# Side-chain requirements of a minibinder directed at MraZ

The target was MraZ, a bacterial transcriptional regulator. The binding site comprised its N-terminus, neighbouring strands and loops, and a helical stretch near its C-terminus. All effects on binding described here, like the structures behind them, were predicted by computation and not measured.

Target sequence: MLIGQYRHSLDGKNRLFIPARLRQNVRKFIITSGLEGCLFVYTPENWRKITERLKTLPLTKADARKFLRTFLSGANECPVDDQGRILIPKTLCSYANIRKEVIVVGVLDRVEIWSKSNWERYQKEAEKQFVEVAEKLVDLGI

Starting binder sequence: SDPDKEELYRLAKAALAAKVKLGSPAFRRYIKALARIMKKYSGTDDEEEVKGVAYALFRLIIN

Predicted structure:
């Protein structure tokens, strides 16, 4: 099951350790740009499922076709090495503002890779979006 | 499919439906279930980590 939050760092060659609990015994991941300055990471099985679902979308809208082309064409296959690491392409690192520290998050159907700074910004924005009134301590502590 | 995965989807959807009600029972059930499932599969139910995953799951469902 893809769930949890893990803190890791890229090494000097832009390789990232994938937590063993998230590896799913796969030999590669498919990585593409996420919507909010993160990277989306799919197992080959989950990639097949999402691409099959995308084929059923009503493609009569130009915006949907542009998104689909960008999402699919931006995808990179990243082999898992013998030490459980993947090489993240430089273009994807630039897109996601990834330099060294990352947050790796399992979210059921995919893994997401966030720079620490983008993760912190997203958490603050998400909290505002999902908490419109009253104390945030009530949401967290009770 | 996995019962824990189905439970999280159901509870997250219910919590989103009540998003204008801070501290709602639906939100508390979602967070409690997520903490339990995260401890089971990732080994931790740290409050900040649970919160982070909770918001990421909301985003998955919305998009």
């Amino acid at each position: 099951m893809l769930i949890g939050q893990y803190r890791h760092s890229l090494d000097g060659k832009n390789r990232l350790f994938i937590p063993a609990r998230l590896r799913q015994n796969v030999r590669k991941f498919i990585i593409t740009s996420g919507l909010e300055g993160c990277l989306f990471v799919y197992t080959p099985e989950n990639w097949r499922k999402i691409t099959e679902r995308l084929k059923t979308l009503p493609l009569t809208k130009a915006d949907a076709r542009k998104f689909l082309r960008t999402f699919l064409s931006g995808a990179n296959e990243c082999p898992v090495d013998d030490q459980g690491r993947i090489l993240i392409p430089k273009t994807l690192c630039s897109y996601a503002n990834i330099r060294k520290e990352v947050i790796v998050v399992g979210v059921l159907d995919r893994v997401e890779i966030w720079s620490k700074s983008n993760w912190e910004r997203y958490q603050k924005e998400a909290e505002k979006q999902f908490v419109e009134v009253a104390e945030k301590l009530v949401d967290l502590g009770i | 499919s996995d019962p824990d995965k189905e439970e999280l989807y159901r509870l997250a959807k219910a919590a989103l439906a009540a998003k204008v009600k801070l501290g709602s029972p639906a939100f508390r059930r979602y967070i409690k279930a997520l903490a339990r499932i995260m401890k089971k599969y990732s080994g931790t139910d740290d409050e900040e980590e649970v919160k982070g995953v909770a918001y990421a799951l909301f985003r998955l469902i919305i998009n």

The binder had 63 residues in three helices. Initially, helices 1 and 2 lay against target Met1, while helix 3 reached from target Gln5 to Phe130. Each round was compared with the parent sequence, the best design up to that point, and mutations were carried forward only where stated.

## Round 1

The mutation p.Arg59Met, in helix 3, was expected to enhance affinity and was retained. Arginine had formed a salt bridge with target Glu36 and rested on Tyr122. Methionine gave up the bridge but lay against target Tyr122, Ala126 and Gln129, suggesting that a flexible, nonpolar side chain suited this helical surface. The binder also shifted, rearranging the contacts of helix 1.

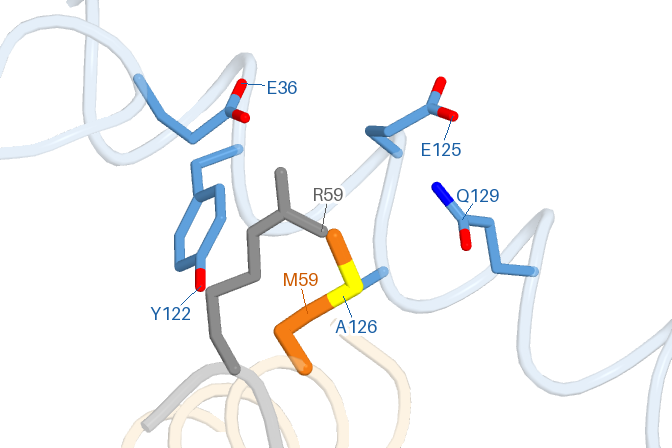
The mutation p.Arg59Met, with the old side chain in gray, the new in orange, and target residues including Glu36, Tyr122 and Gln129 in blue. These views use one predicted model apiece and draw its polar contacts as dashes; the description keeps to bonds found in a majority of the models.

## Round 2

With p.Leu60Glu, also in helix 3, computed binding went down sharply. Leucine had made a hydrophobic contact with target Leu108. In a shifted pose, glutamate met target Val107 and Arg110 but came close to Asp109. Repulsion between the two acids may have compounded the loss of the leucine contact.

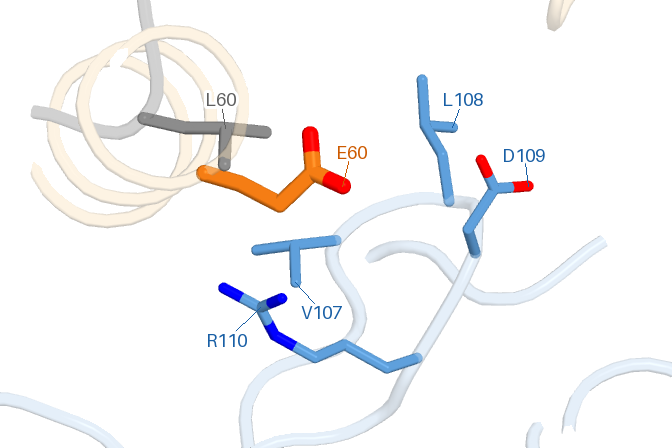
The mutation p.Leu60Glu beside target Val107, Leu108, Asp109 and Arg110.

## Round 3

Combining p.Val53Ile, p.Tyr55Leu and p.Leu60Glu in helix 3 was expected to reduce affinity greatly. The binder moved, and its Ile53 reached target Ile3 and Val105. Tyr55 had covered target Gln123, Ala126, Glu127 and Phe130, whereas leucine kept only Ala126. Binder Glu60 paired with target Arg110 but again sat near Asp109, a possible source of repulsion.

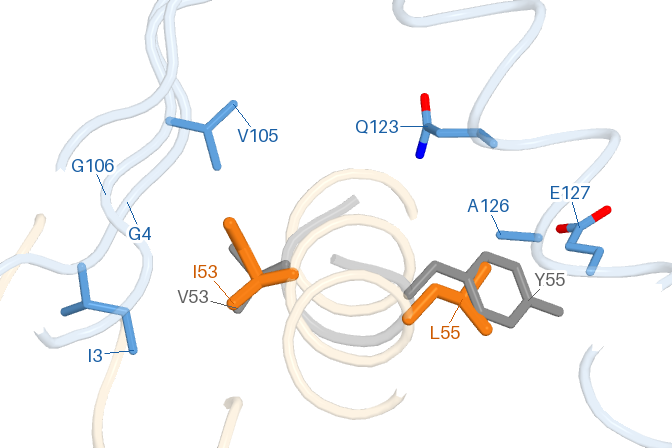
The mutations p.Tyr55Leu and p.Val53Ile with target Ile3, Val105, Gln123 and Ala126.

## Round 4

Together, p.Asp46Glu, p.Val53Ile, p.Tyr55Leu and p.Leu60Glu raised computed binding, and all four entered the parent sequence. This time the pose held. Ile53 lay against target Gly4 and Gln5, and Leu55 against target Gln123, Ala126 and Glu127. Glu60 bridged to target Arg110, with Glu112 rather than Asp109 as the nearby acid. Binder Lys51 gained a salt bridge to target Glu127.

Only p.Asp46Glu distinguished this design from that of round 3, yet neither residue at position 46 steadily touched MraZ, so its contacts did not explain the reversal.

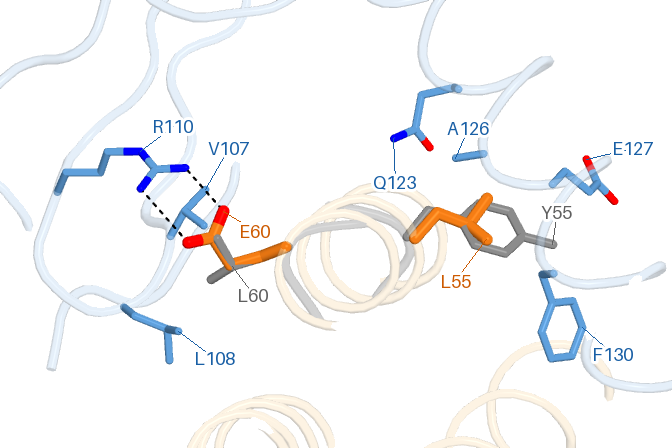
The mutations p.Tyr55Leu and p.Leu60Glu with target Val107, Arg110, Gln123 and Glu127.

## Round 5

Computed binding fell steeply with p.Glu6Asp and p.Arg10Lys in helix 1, plus p.Phe27Leu and p.Lys32Ile in helix 2. Binder positions 6, 10 and 32 had little or no target contact before or after. The clearest loss was at position 27, where leucine only grazed target Val133, on which the phenyl ring had rested, although its share of the effect was not isolated.

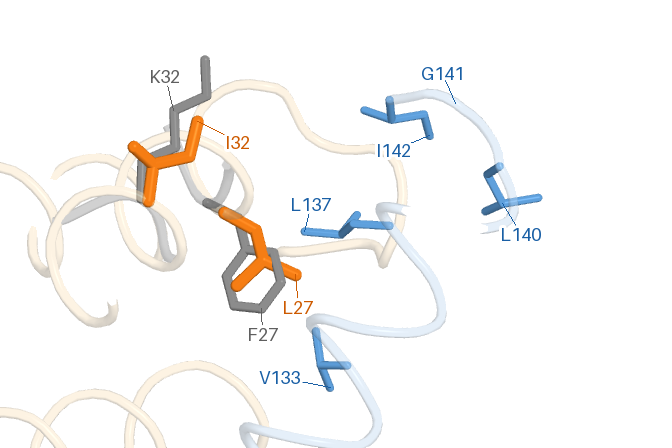
The mutations p.Phe27Leu and p.Lys32Ile with target Val133, Leu137 and Ile142.

## Round 6

The set p.Tyr9Trp, p.Glu49Phe, p.Leu55His and p.Glu60Gln was expected to reduce affinity severely. The complex could not be modelled reliably, leaving the new contacts unknown. In the parent sequence, Tyr9 of helix 1 had hydrogen-bonded to the backbone of target Leu2, Gly4 and Gly106. Tryptophan may have fitted poorly there, but the three changes in helix 3 could also have been responsible.

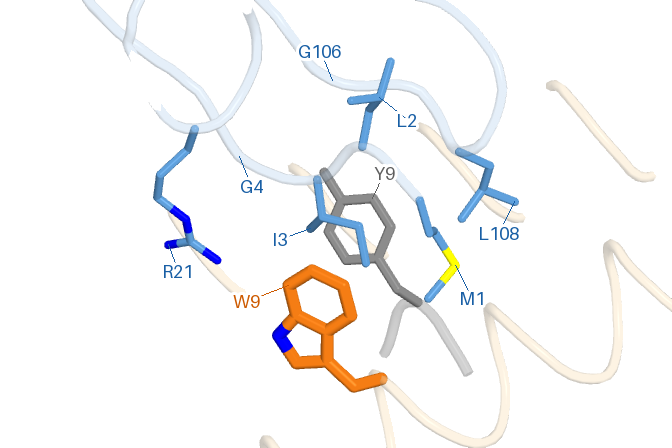
The site of p.Tyr9Trp with target Met1, Leu2, Gly4 and Gly106.

## Round 7

The charge reversal p.Lys39Glu, in helix 2, sent computed binding far down. Lysine had lacked a steady partner, whereas glutamate formed a salt bridge with target Lys66. The binder shifted, however, separating its Lys51 from target Glu127 and its Ile62 from target Gln129. The new attraction may have drawn it out of a better position.

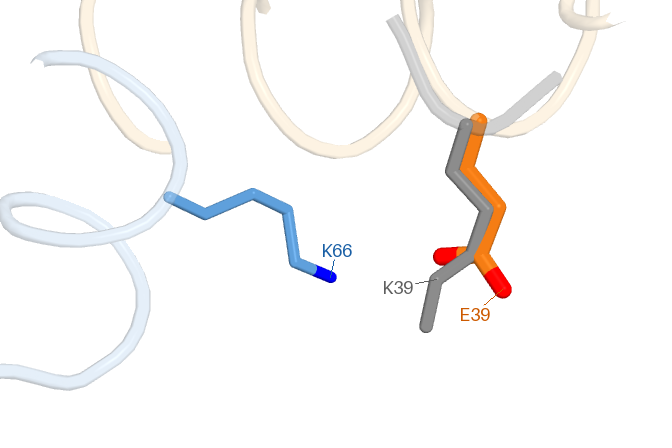
The mutation p.Lys39Glu near target Lys66, with the old binder superimposed on the new pose.

## Round 8

Introducing p.Glu49Asp, p.Met59Arg, p.Glu60Leu and p.Ile62Asn into helix 3 lowered computed binding. Arg59 recovered its bridge to target Glu36, while Leu60 exchanged the bridge to target Arg110 for contact with Leu108. Asn62 only brushed target Gln129, against which isoleucine had packed, and binder position 49 remained peripheral. The individual effects could not be separated here.

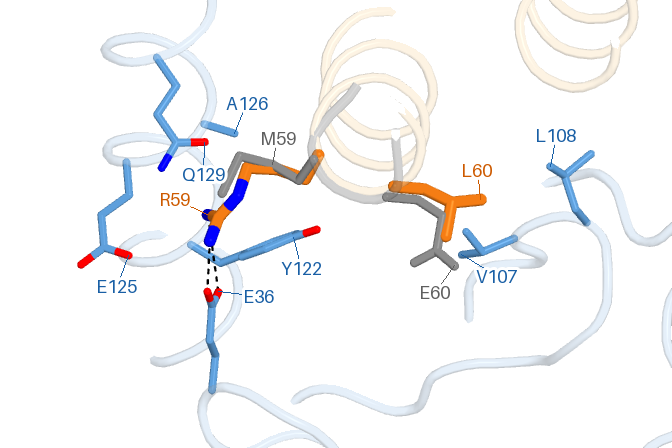
The mutations p.Met59Arg and p.Glu60Leu with target Glu36, Leu108, Tyr122 and Gln129.

## Round 9

On its own, p.Phe58Ile was expected to reduce affinity drastically. The phenyl ring had extended from helix 3 onto target Gln129, Phe130 and Val133, and no dependable pose emerged without it. The shorter, branched isoleucine probably could not cover the same surface.

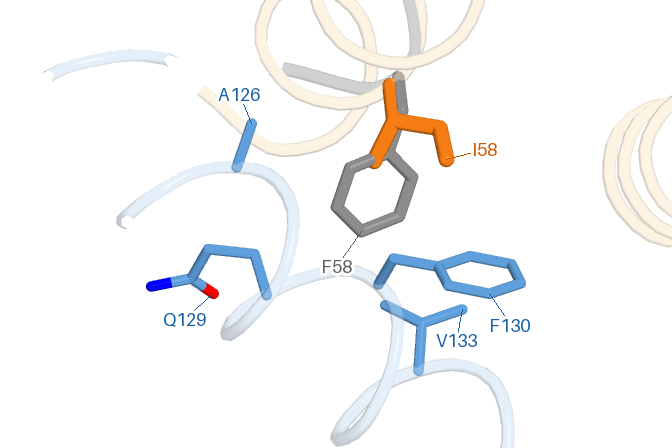
The site of p.Phe58Ile with target Ala126, Gln129, Phe130 and Val133.

## Round 10

Computed binding went down with p.Phe27Ile in helix 2. Phenylalanine had leaned on target Val133, whereas isoleucine made no lasting contact. As with leucine in round 5, hydrophobicity alone appeared insufficient without the reach of the ring.

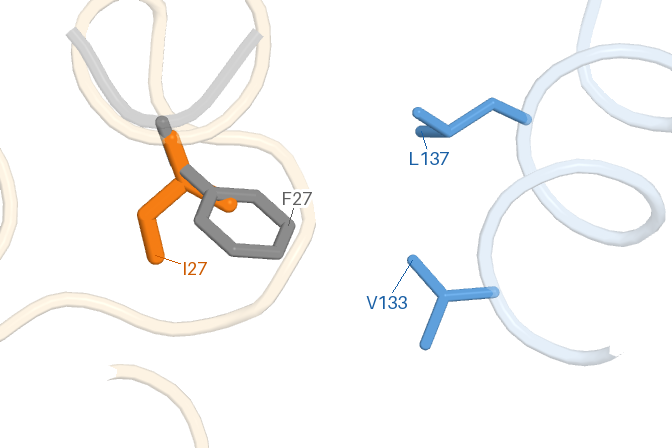
The mutation p.Phe27Ile beside target Val133 and Leu137.

## Round 11

The mutation p.Tyr9Phe, in helix 1, was expected to reduce affinity. The ring still nestled among target Met1, Leu2, Ile3 and Leu108, but the hydrogen bonds to the backbone of Leu2, Gly4 and Gly106 disappeared. Because only a hydroxyl had been removed, those bonds probably helped to anchor the helix.

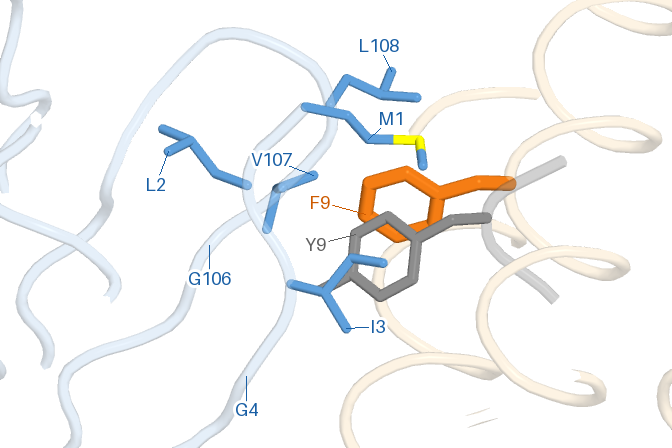
The mutation p.Tyr9Phe among target Leu2, Ile3, Gly4 and Gly106.

## Round 12

A large drop in computed binding followed p.Lys13Glu, p.Glu47Asp and p.Glu60Leu. Glu13, in helix 1, settled more closely on target Met1 and Leu108, while binder position 47 stayed clear of the interface. Leu60 touched target Val107 and Leu108 but could not pair with Arg110, and binder Lys51 lost its bridge to target Glu127. Losing two salt bridges while placing an acid against nonpolar residues plausibly outweighed the added packing.

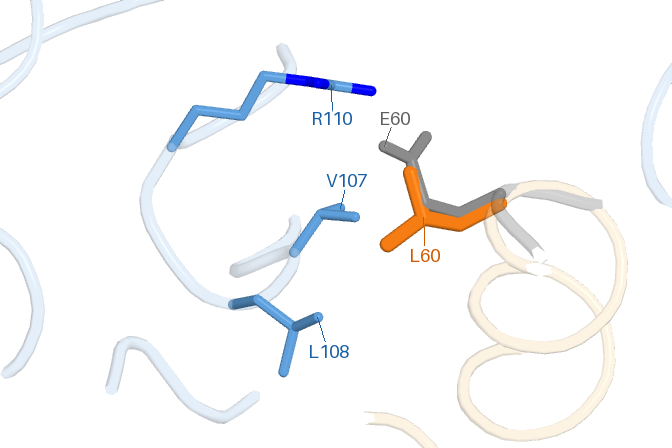
The mutation p.Glu60Leu with target Val107, Leu108 and Arg110.

## Round 13

A design carrying p.Glu6Gln, p.Lys32Arg and p.Phe58Tyr showed much lower computed binding. Binder position 6 remained marginal, while Arg32 and Tyr58 gained hydrogen bonds to the backbone of target Ile142 and Gln129, respectively. However, the ring at position 58 left target Val133, and binder Ile62 left target Gln129. The new polar bonds apparently did not compensate.

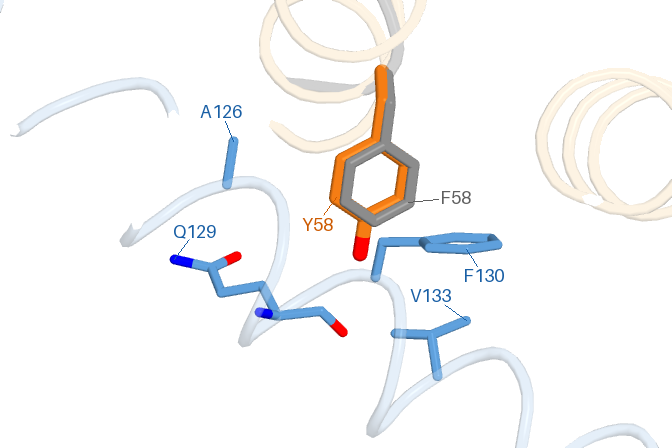
The mutation p.Phe58Tyr beside target Gln129, Phe130 and Val133.

## Round 14

The mutation p.Glu48Ser left computed binding essentially unchanged and was not retained. Glutamate, early in helix 3, had formed a salt bridge with target Arg7, whereas serine merely skimmed Gln5 and Arg7. The bridge seemed to contribute little, as is common for charge pairs that compete with water.

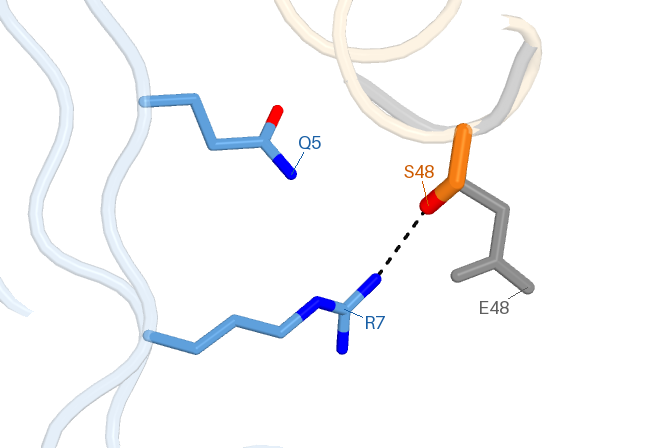
The mutation p.Glu48Ser near target Gln5 and Arg7.

## Round 15

No appreciable change in affinity was expected from p.Leu22Gln, p.Glu48Pro, p.Leu55Phe and p.Glu60Ala, so the parent sequence stood. Gln22, in a binder loop, loosened its contact with target Val133, and Pro48 and Ala60 gave up the bridges to target Arg7 and Arg110. Phe55 added contact with target Phe130. Either this gain offset the losses, or each change mattered little.

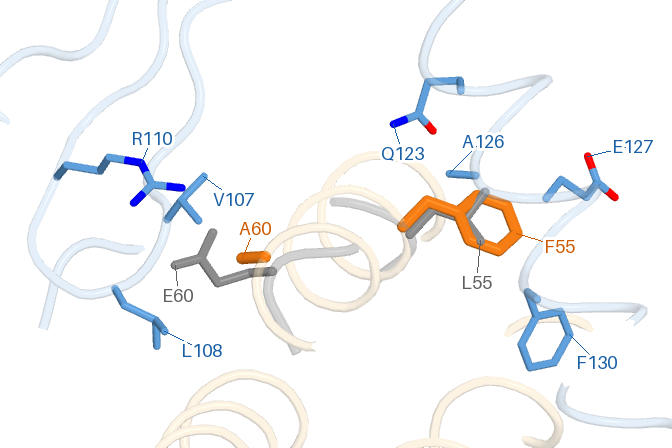
The mutations p.Leu55Phe and p.Glu60Ala with target Val107, Arg110, Glu127 and Phe130.

## Round 16

With p.Glu60Trp, computed binding dropped heavily. Tryptophan spread over target Val107, Leu108 and Arg110, but the salt bridge was lost and binder Ile62 parted from target Gln129. Since alanine had been tolerated in round 15, albeit alongside other mutations, excess bulk was a likelier cause than the missing charge alone.

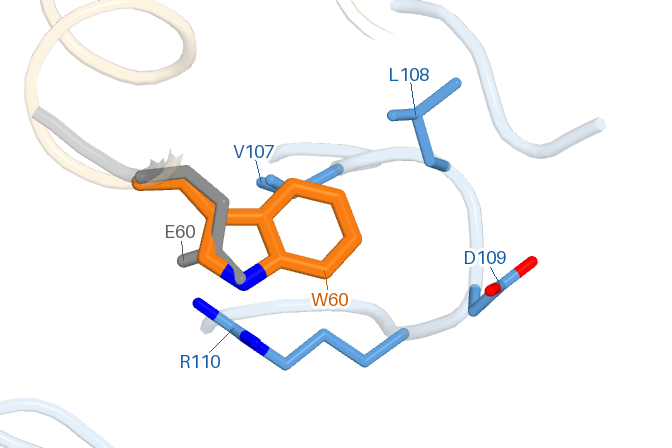
The mutation p.Glu60Trp beside target Val107, Leu108, Asp109 and Arg110.

## Round 17

The reversion p.Met59Arg was expected to reduce affinity. Arginine kept methionine's contacts with target Tyr122, Ala126 and Gln129, adding a salt bridge to Glu36 and a hydrogen bond to Gln129. The contacts alone therefore did not explain the result, which agreed with round 1. Stripping water from the charged group may have cost more than these bonds returned.

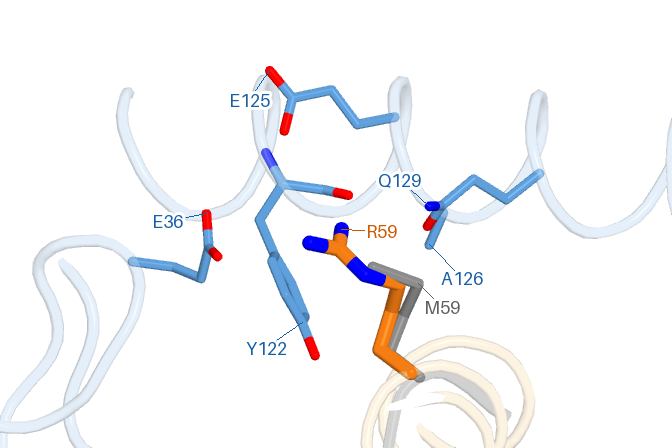
The mutation p.Met59Arg with target Glu36, Tyr122, Ala126 and Gln129.

## Round 18

Computed binding went up with p.Tyr30Phe and p.Leu34Ala in helix 2 and p.Ala56Thr in helix 3, and all three were retained. Thr56 replaced alanine's contact with target Trp119 by a hydrogen bond to Gln123, while binder position 30 still had no steady partner. Ala34 stayed on target Phe130, now joined by binder Ala35 and Met38, and binder Ile31 reached target Ala134. The smaller residue at position 34 may have let helix 2 approach more closely, although none of the three was tested alone.

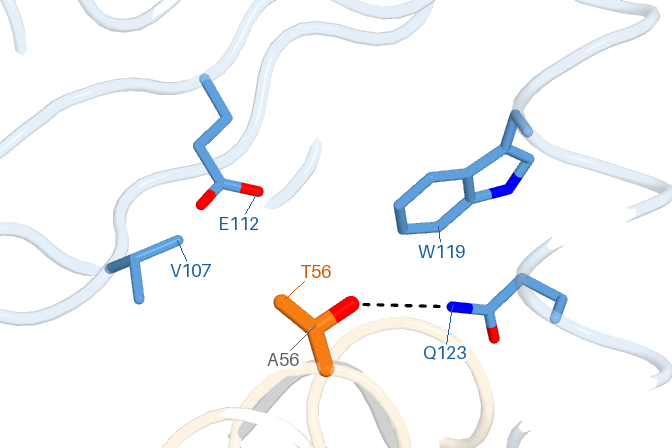
The mutation p.Ala56Thr with target Val107, Glu112, Trp119 and Gln123.

## Round 19

The combination p.Ala34Leu, p.Glu48Pro, p.Leu55Phe and p.Thr56Ala lowered computed binding. Ala56 returned to target Trp119 without threonine's hydrogen bond, and helix 2 lost its added contacts with target Phe130 and Ala134. Pro48 forfeited the bridge to target Arg7, and Phe55 the contact with target Gln123. These last two mutations had been tolerated within round 15, which pointed tentatively to the two reversions.

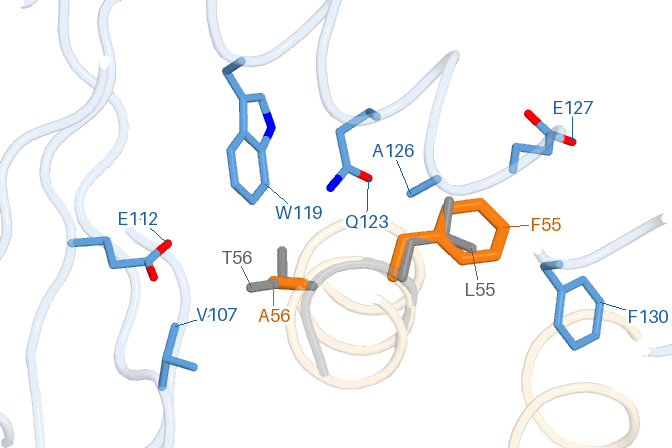
The mutations p.Leu55Phe and p.Thr56Ala with target Trp119, Gln123, Glu127 and Phe130.

## The resulting design and the preferences of MraZ

The best design was that of round 18, with computed binding far above that of the starting binder. It carried p.Tyr30Phe, p.Leu34Ala, p.Asp46Glu, p.Val53Ile, p.Tyr55Leu, p.Ala56Thr, p.Arg59Met and p.Leu60Glu.

Final binder sequence: SDPDKEELYRLAKAALAAKVKLGSPAFRRFIKAAARIMKKYSGTDEEEEVKGIALTLFMEIIN

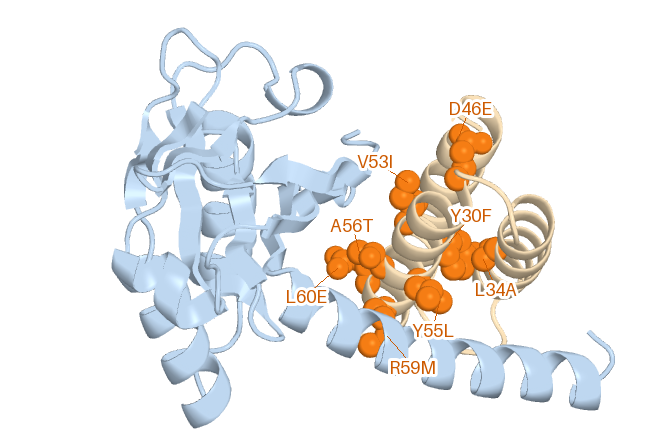
The final complex, with MraZ in pale blue, the binder in pale orange, and side chains differing from the start as orange spheres.

The predictions favored three aromatic anchors on the binder: Tyr9, with its hydroxyl bonded to the backbone of target Gly4 and Gly106; Phe27, against target Val133; and Phe58, across target Gln129, Phe130 and Val133. Along the same target helix, they preferred methionine to arginine at binder position 59. They also favored, as a group with Phe30, a small Ala34 facing target Phe130 and a hydrogen-bonding Thr56 facing target Gln123. Binder Glu60, paired with target Arg110, was favored only together with Glu46, Ile53 and Leu55, whereas the salt bridge from position 48 appeared dispensable.

The predictions argued against replacing the binder's rings at positions 27 and 58 with aliphatic side chains, removing the hydroxyl at 9, introducing an acid at 39, and giving position 60 either great bulk or a negative charge close to target Asp109. An added salt bridge did not by itself raise computed binding, which seemed to depend more on close packing along the target helix around Phe130.